Binder design against a GIY-YIG nuclease family protein: one surface, one change at a time

The target is a GIY-YIG nuclease family protein from Eisenbacteria bacterium, possibly a single domain of it, and the chemical problem is a surface of mixed character. A greasy strip on one target helix, built from V98, L99, M102 and W103, offers a binder something to bury. Charge crowds it on both sides: acidic E94 and D95 at one end, and E105 beside basic K106 at the other. A neighboring strand and loop add L79, D80, Q81, L82 and E83. A binder therefore has to cover the nonpolar strip while answering the charges around it.

The starting binder is a minibinder of 64 residues with three helices. Its first helix and the loop before it lie across much of the site, and the start of its third helix covers the region around M102 and E105. No experiment stands behind what follows: the structures are computed, and each effect is judged by how well a structure prediction model rates the interface.

Target sequence: MSNIDRKARIREYKETPRPAGVYRVRNSMRGKSLIGSTIDIPSMLNRHRFQLENGLHPDKELLGDWNEIGADAFEFETLDQLEPSDKPAYDPTEDLAVLKSMWIEKLTASGETLYQQSKRYT
Starting binder sequence: SGLNLAVFARAFRLLRQQRRALAAGRPPEPLPPELVAEARRHYAENRARLEGSRRIQEVMREIQ

Computed backbone of the complex, before any changes:
Amino acid sequence: MSNIDRKARIREYKETPRPAGVYRVRNSMRGKSLIGSTIDIPSMLNRHRFQLENGLHPDKELLGDWNEIGADAFEFETLDQLEPSDKPAYDPTEDLAVLKSMWIEKLTASGETLYQQSKRYT
Amino acid sequence: SGLNLAVFARAFRLLRQQRRALAAGRPPEPLPPELVAEARRHYAENRARLEGSRRIQEVMREIQ
């Protein structure tokens, strides 16, 4: 790979928006989910998995279910992503909160229940 | 999933901004026409999955 090609790939990576949006950690055994929003879905899902694997997750019920049922019952997934913005001062905070609320409304109407952490602002 | 609610979340926020502008005595900024068109198209394509959402119904009532 030439020096020019390496610089182009680094520039493309830095200019690519991170996948902001709404995610779900789903207990498939109980139909119960942690739903949240974030500016970086892969990083947030990795944090949740790390916290569960190491007994450090702040949601006590979710951690208890993880330990009792086992990791294989849990799905870590993206539900939705915000479109990238071309506006330099764009703050996604309100859009993420509304998007999360819309997904929570939809999923609970279809019978899904929520872990308590889903109800906090983040 | 092929369902994407981001268009409705953005429309909902911009409609709130319009209501805030009217309350403050300022002219509201119209929603971008392309956003309205996309919201209408996505709603029509996914009607059965979206009819139960209160916030999405509010958006659709406002942009009709």
């Amino acid at each position: 790979m030439s020096n020019i090609d390496r610089k182009a790939r680094i520039r493309e990576y830095k200019e690519t928006p991170r996948p902001a949006g709404v995610y779900r950690v789903r207990n498939s055994m109980r139909g119960k989910s942690l739903i949240g929003s974030t500016i970086d879905i892969p990083s947030m899902l990795n944090r949740h998995r790390f916290q569960l694997e190491n007994g450090l997750h702040p949601d006590k019920e979710l951690l208890g279910d993880w330990n009792e049922i086992g990791a294989d019952a849990f799905e870590f997934e993206t539900l939705d992503q915000l479109e990238p913005s071309d506006k330099p001062a764009y703050d996604p905070t309100e859009d993420l909160a509304v998007l999360k609320s819309m997904w929570i409304e939809k999923l609970t109407a279809s019978g899904e229940t929520l872990y308590q952490q889903s109800k906090r602002y983040t | 999933s092929g369902l994407n609610l981001a268009v409705f979340a953005r429309a909902f926020r911009l409609l709130r901004q319009q209501r805030r502008a009217l309350a403050a005595g300022r002219p509201p900024e119209p929603l971008p026409p392309e956003l309205v068109a996309e919201a209408r198209r996505h709603y029509a394509e996914n009607r059965a999955r979206l009819e139960g959402s209160r916030r999405i119904q509010e958006v659709m009532r406002e942009i009709q």

1. The first mutant carries F8D, a change in the middle of the binder's first helix. Predicted binding is greatly reduced, and the starting design remains the best design so far. F8 packs its aromatic ring on the target's M102. With aspartate there, the model finds no placement it trusts, so no new contacts can be read. The likely reason is polarity: a small, negatively charged side chain is a poor partner for a nonpolar methionine.

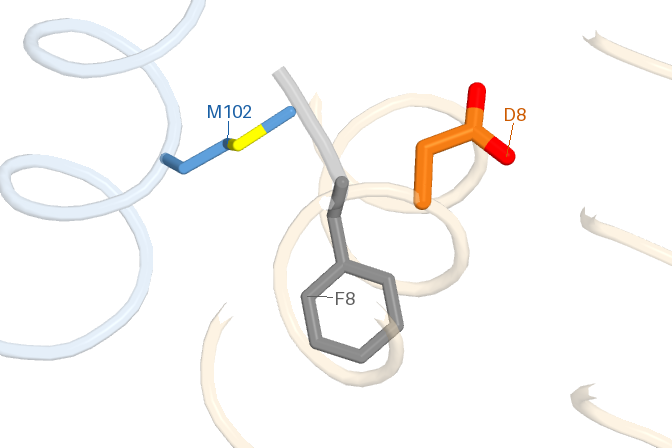
Close-up of F8D, with the old side chain gray, the new one orange and the target's M102 blue. In every panel, a dashed line is a polar contact in that particular model; the description keeps to bonds found in a majority of the models.

2. The next mutant tests N4D, in the loop just before helix 1. Predicted binding falls sharply, and the change is dropped. In the best design so far, N4 makes only marginal contact with the target's D80. The mutant's interface is not predicted with confidence, so the fate of that contact is unknown. Asparagine and aspartate are nearly the same size, which points to charge: a second negative group near D80 would probably be repelled.

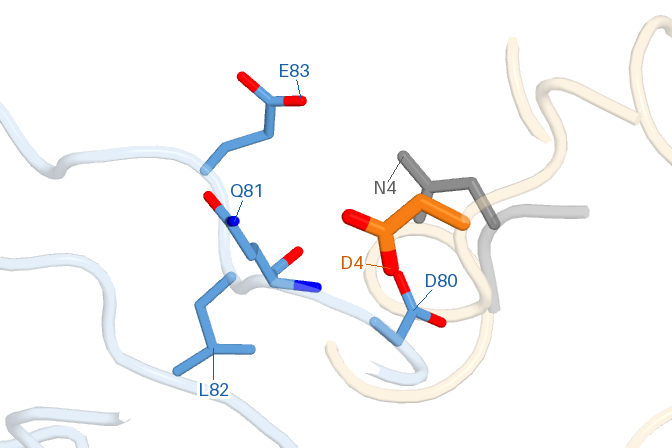
Close-up of N4D, the mutant laid onto the earlier design's pose, with the target's D80, Q81, L82 and E83 drawn.

3. A9K replaces a small residue on helix 1 with a long, charged one. The result is a large reduction in predicted binding, and A9 stays. This alanine sits against the target's V98 and L99, two nonpolar side chains. Once lysine takes its place, the model no longer commits to an arrangement of the two proteins. Both bulk and charge probably count against lysine here, and this mutant cannot separate them.

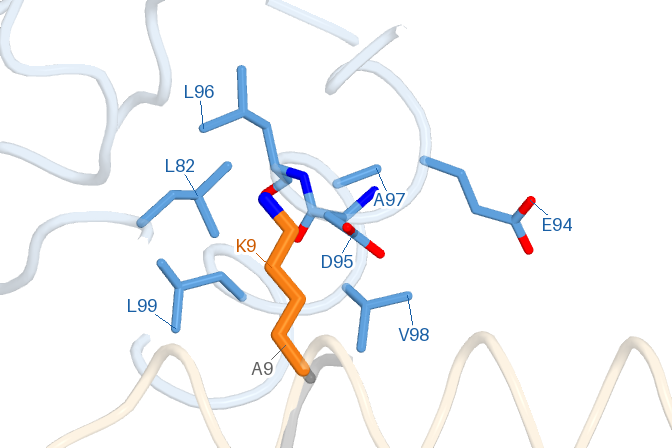
Close-up of A9K, the mutant laid onto the earlier design's pose, with the target's L82, E94, D95, L96, A97, V98 and L99 drawn.

4. In R13K, one positively charged residue on helix 1 replaces another. Even so, predicted binding is much reduced, and the best design so far keeps its arginine. R13 packs on the target's E94 and D95 and forms a salt bridge with D95. The lysine mutant has no reliable predicted pose to compare. Since the charge is conserved, charge alone appears not to be enough; arginine's larger charged group may suit this acidic pair better.

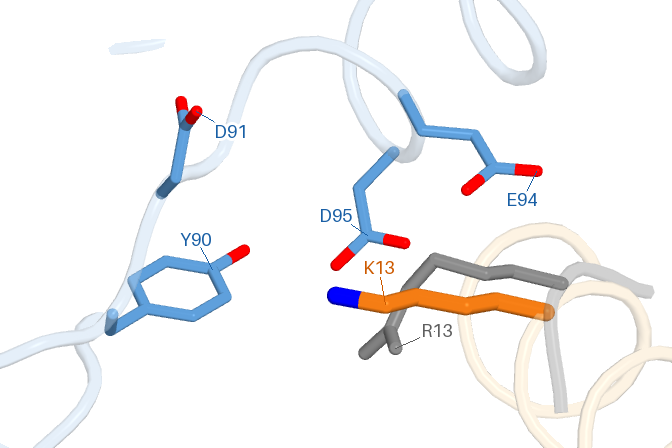
Close-up of R13K, with the target's Y90, D91, E94 and D95 drawn.

5. L5H falls at the start of helix 1. Predicted binding is reduced, though less severely than in the mutants above, and the leucine is retained. L5 packs on the target's M102 and W103, while its backbone hydrogen-bonds to D80. The histidine version gives no dependable picture of the interface. A plausible reading is that histidine, being more polar, is a weaker match for the nonpolar surface that leucine covers.

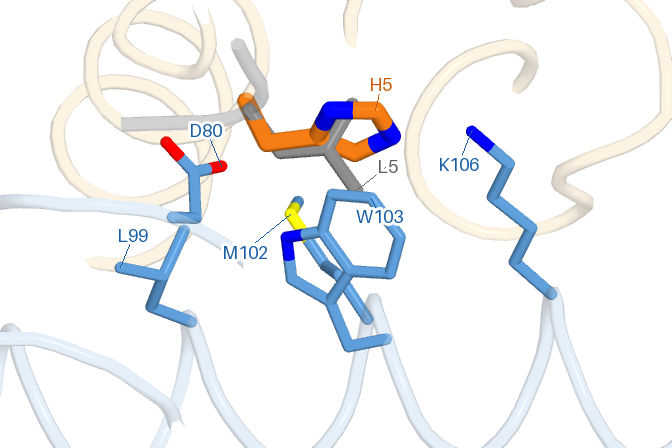
Close-up of L5H, with the target's D80, L99, M102, W103 and K106 drawn.

6. R13Y returns to the arginine that faces the acidic end of the site. Again predicted binding drops by a large margin, and R13 is kept. The old contacts are those already described: packing on the target's E94 and D95, and a salt bridge with D95. Tyrosine is large enough to pack but has no positive charge to offer, which probably matters beside two acids. The model's uncertainty about the pose leaves the new contacts unknown.

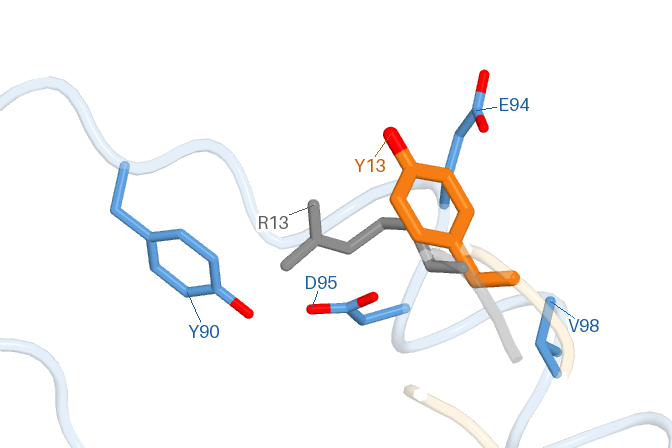
Close-up of R13Y, with the target's Y90, E94, D95 and V98 drawn.

7. R54E reverses the charge at the first position of helix 3. Predicted binding is improved, so this mutant becomes the best design so far, and E54 is carried forward. The backbone of residue 54 hydrogen-bonds to the target's E105 both before and after the change. What is new is a negative side chain close to E105, itself negative, which would ordinarily look unfavorable. The contacts therefore do not explain the gain.

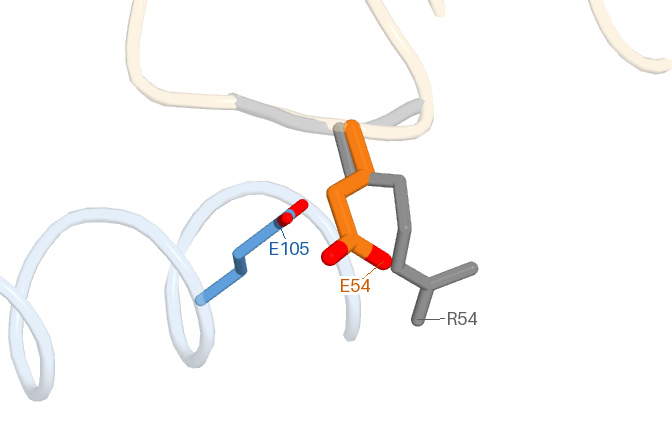
Close-up of R54E, with the target's E105 drawn.

8. R49V, on helix 2, is built on the design that carries E54. Predicted binding is reduced, and R49 stays. The arginine lies close to the target's K106, a pairing of like charges that seems worth removing. Valine does remove it, and packs on K106 instead. By contacts alone this looks like a fair exchange, so the reason for the loss is not visible at the interface.

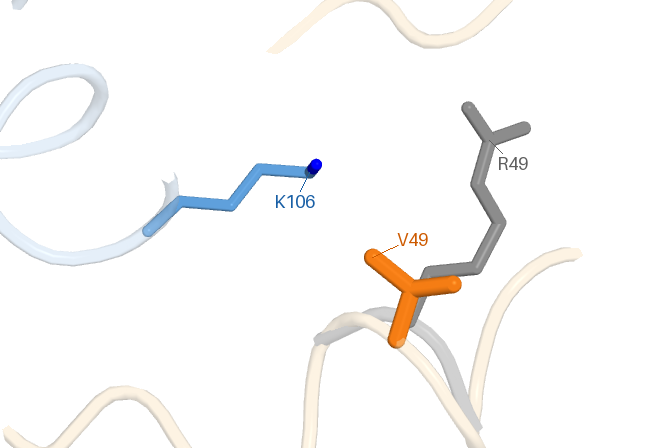
Close-up of R49V, with the target's K106 drawn.

9. R49F puts a large aromatic residue at the same position. Here too predicted binding is reduced, and the best design so far is unchanged. Phenylalanine packs on the target's W103 and K106, and its backbone gains a hydrogen bond to K106. Elsewhere, the binder's L3 gives up its packing on K106. That loss may contribute, but it was not reported for valine, so it cannot account for both mutants. More contact at this position has not meant a better prediction.

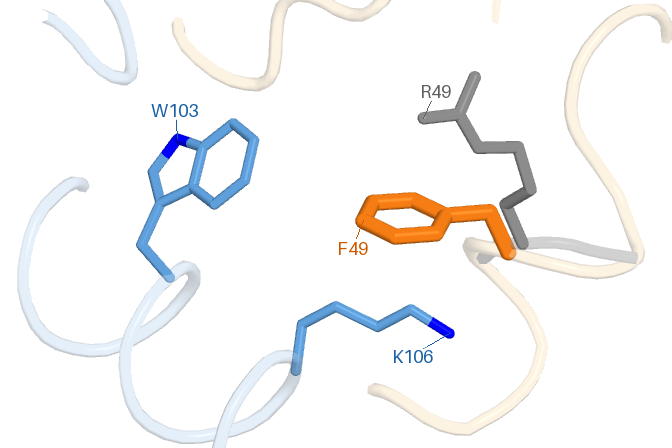
Close-up of R49F, with the target's W103 and K106 drawn.

10. R55M swaps a charged residue for a nonpolar one near the start of helix 3. Predicted binding is greatly improved, and the mutant, carrying both E54 and M55, becomes the best design so far. Before the change, R55 hydrogen-bonds to the target's S101 and packs on M102. M55 packs on S101, M102 and E105, and its backbone hydrogen-bonds to E105. In addition, the binder's N4 now hydrogen-bonds to D80, and E54 no longer sits close to E105. A flexible, nonpolar side chain probably suits M102 better than a charged one does.

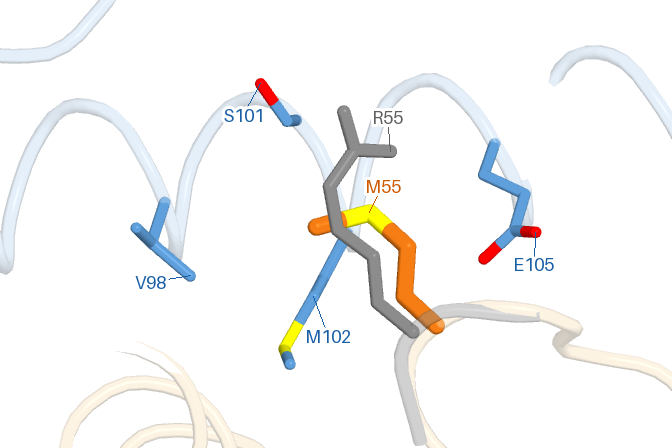
Close-up of R55M, with the target's V98, S101, M102 and E105 drawn.

11. F12W enlarges an aromatic residue on helix 1. Predicted binding is reduced, and F12 is retained. The phenylalanine packs on the target's V98 and M102. In the mutant the whole binder is placed differently, and W12 packs on M102 and K106, leaving V98. Tryptophan's extra size may be more than this spot accepts, although the altered pose makes a residue-by-residue comparison uncertain.

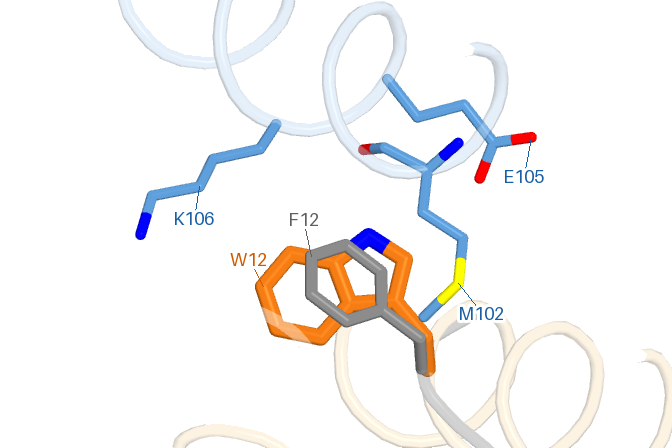
Close-up of F12W, the old binder laid onto the new pose, with the target's M102, E105 and K106 drawn.

12. Q18R adds a positive charge farther along helix 1. Predicted binding is much reduced, and the glutamine stays. Q18 has no lasting contact with the target, so nothing obvious is given up. The arginine mutant yields no trustworthy pose either, and the contacts offer no explanation. A position away from the interface can still matter to the prediction.

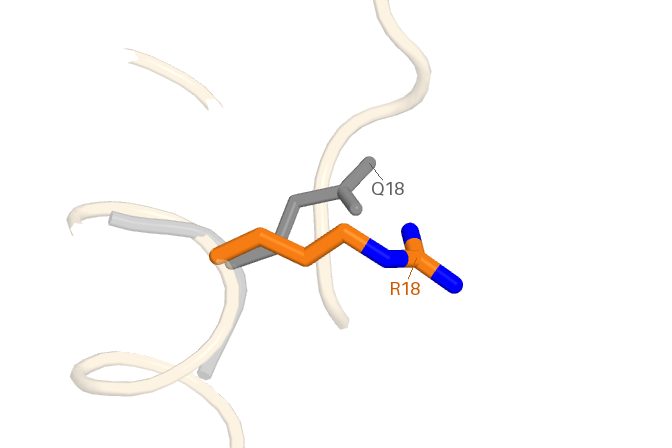
Close-up of Q18R, the mutant laid onto the earlier design's pose, with no target residue near enough to be drawn.

13. M55V asks whether a smaller nonpolar residue can replace the methionine now in helix 3. Predicted binding is reduced, and M55 is kept. M55 packs on the target's S101, M102 and E105, with a backbone hydrogen bond to E105. The mutant adopts a different pose, in which V55 packs on M102 and W103 and its backbone hydrogen-bonds to D80. Being nonpolar is apparently not sufficient; methionine's greater length probably helps it cover this patch.

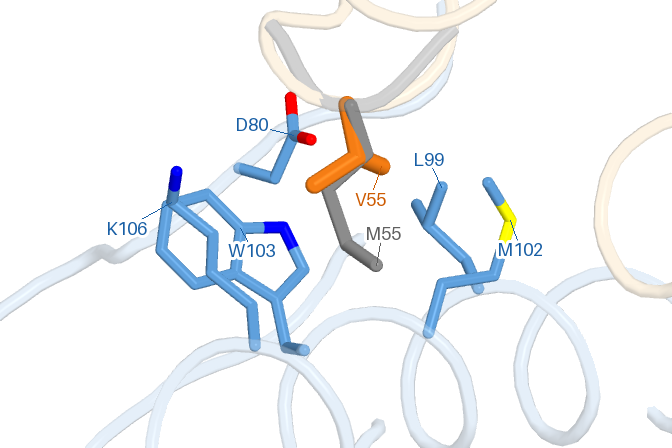
Close-up of M55V, the old binder laid onto the new pose, with the target's D80, L99, M102, W103 and K106 drawn.

14. F8W exchanges one aromatic residue for a larger one on helix 1. Predicted binding is essentially unchanged, so the mutant is not adopted. Both F8 and W8 pack on the target's M102. The binder's L5 and I56 lose their own packing on that methionine, yet the overall prediction hardly moves. An aromatic, nonpolar side chain seems to be what matters here, more than its exact size.

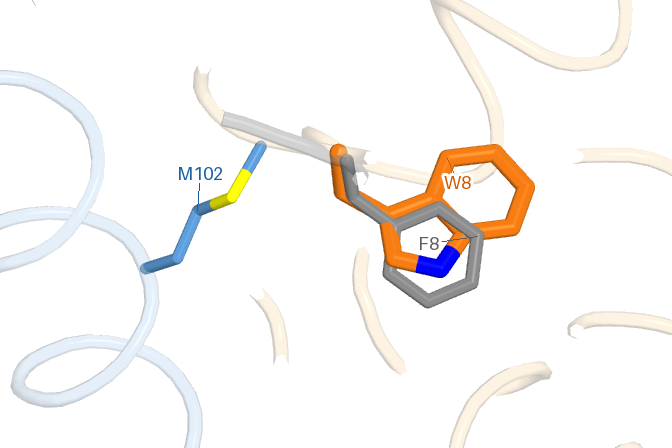
Close-up of F8W, with the target's M102 drawn.

15. R16K is another swap of arginine for lysine on helix 1. This time predicted binding is unchanged, and R16 remains in the best design so far. R16 forms a salt bridge with the target's E94, whereas K16 has no lasting contact. Since the bridge disappears without a penalty, it probably contributes little to the prediction.

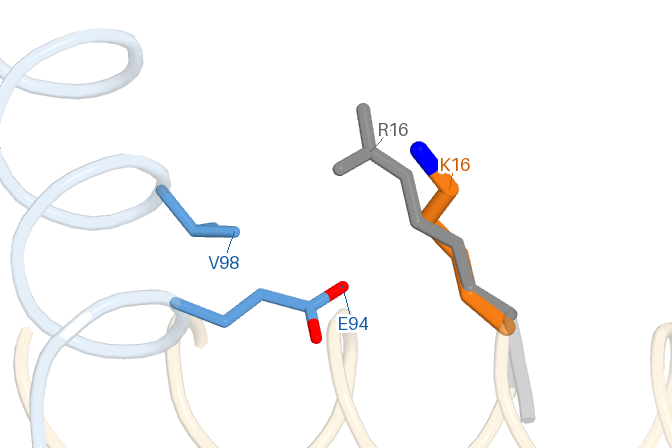
Close-up of R16K, with the target's E94 and V98 drawn.

16. I56E places a negative charge on helix 3, where a nonpolar residue had been. Predicted binding is greatly reduced, and I56 stays. Isoleucine packs on the target's M102. Glutamate still touches M102 but comes close to the like-charged E105. The pose shifts: the binder's A9 gains packing on M102, while S53 loses its hydrogen bond to E105. Charge is the likely problem, both against the methionine and beside the acid.

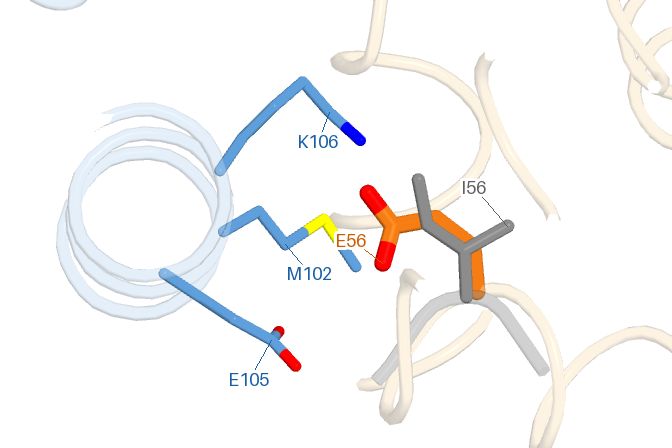
Close-up of I56E, with the target's M102, E105 and K106 drawn.

17. R13N tries a small, neutral, polar residue where arginine meets the acids. Predicted binding is greatly reduced, and R13 is retained. The arginine's packing on the target's E94 and D95, and its salt bridge with D95, give way to packing on M102 in a different pose. Asparagine has neither the size nor the charge of arginine, so it probably cannot replace it beside this pair.

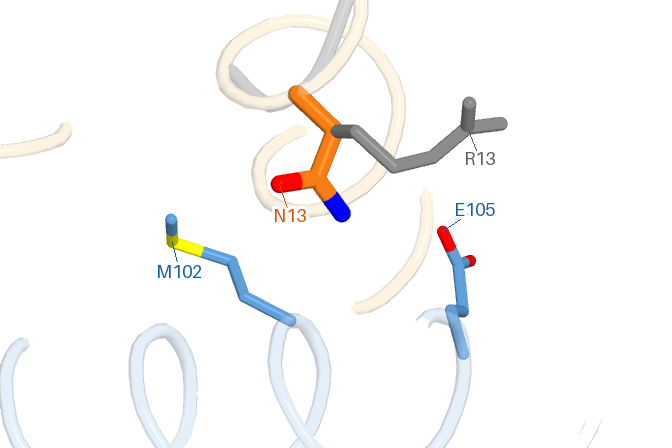
Close-up of R13N, the old binder laid onto the new pose, with the target's M102 and E105 drawn.

The overall best is the design that carries R54E + R55M, and its predicted binding is greatly improved over the starting binder.

Final binder sequence: SGLNLAVFARAFRLLRQQRRALAAGRPPEPLPPELVAEARRHYAENRARLEGSEMIQEVMREIQ

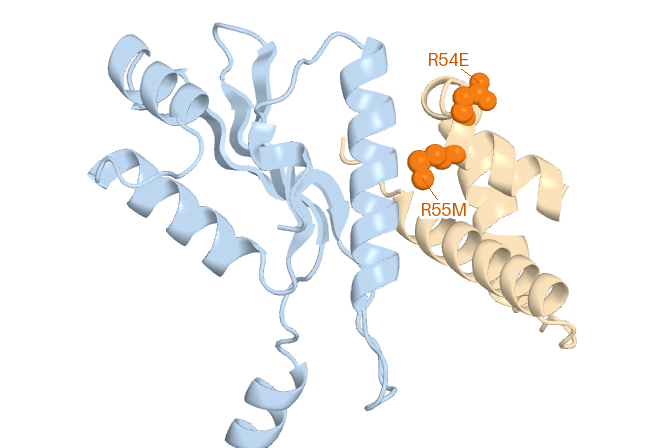
The whole final complex, with the target pale blue, the binder pale orange and the side chains that differ from the start shown as orange spheres.

What this target wants from a binder, as far as the predictions show, is a nonpolar face with a well-placed arginine at its edge. The center is the target's M102. The predictions favor an aromatic residue at binder position 8, phenylalanine rather than tryptophan at 12, leucine rather than histidine at 5, and isoleucine rather than glutamate at 56. At 55 they favor methionine over both arginine and valine, so length and nonpolar character seem to matter together. Position 9, against V98 and L99, holds a small alanine, and lysine fares badly there.

At the acidic end, position 13 calls for arginine specifically: lysine, tyrosine and asparagine all do much worse beside E94 and D95. Position 16 is more forgiving, accepting arginine or lysine. Near D80, asparagine at position 4 is favored over aspartate.

The main things to avoid are charges set against the nonpolar strip and new negative charges beside the target's acids. The second rule is not absolute, since glutamate at position 54 improves the prediction despite lying near E105. Positions 49 and 18 add a caution: replacing the arginine at 49 or the glutamine at 18 lowers predicted binding for reasons the contacts do not reveal. Contacts are a useful guide to this surface, but an incomplete one.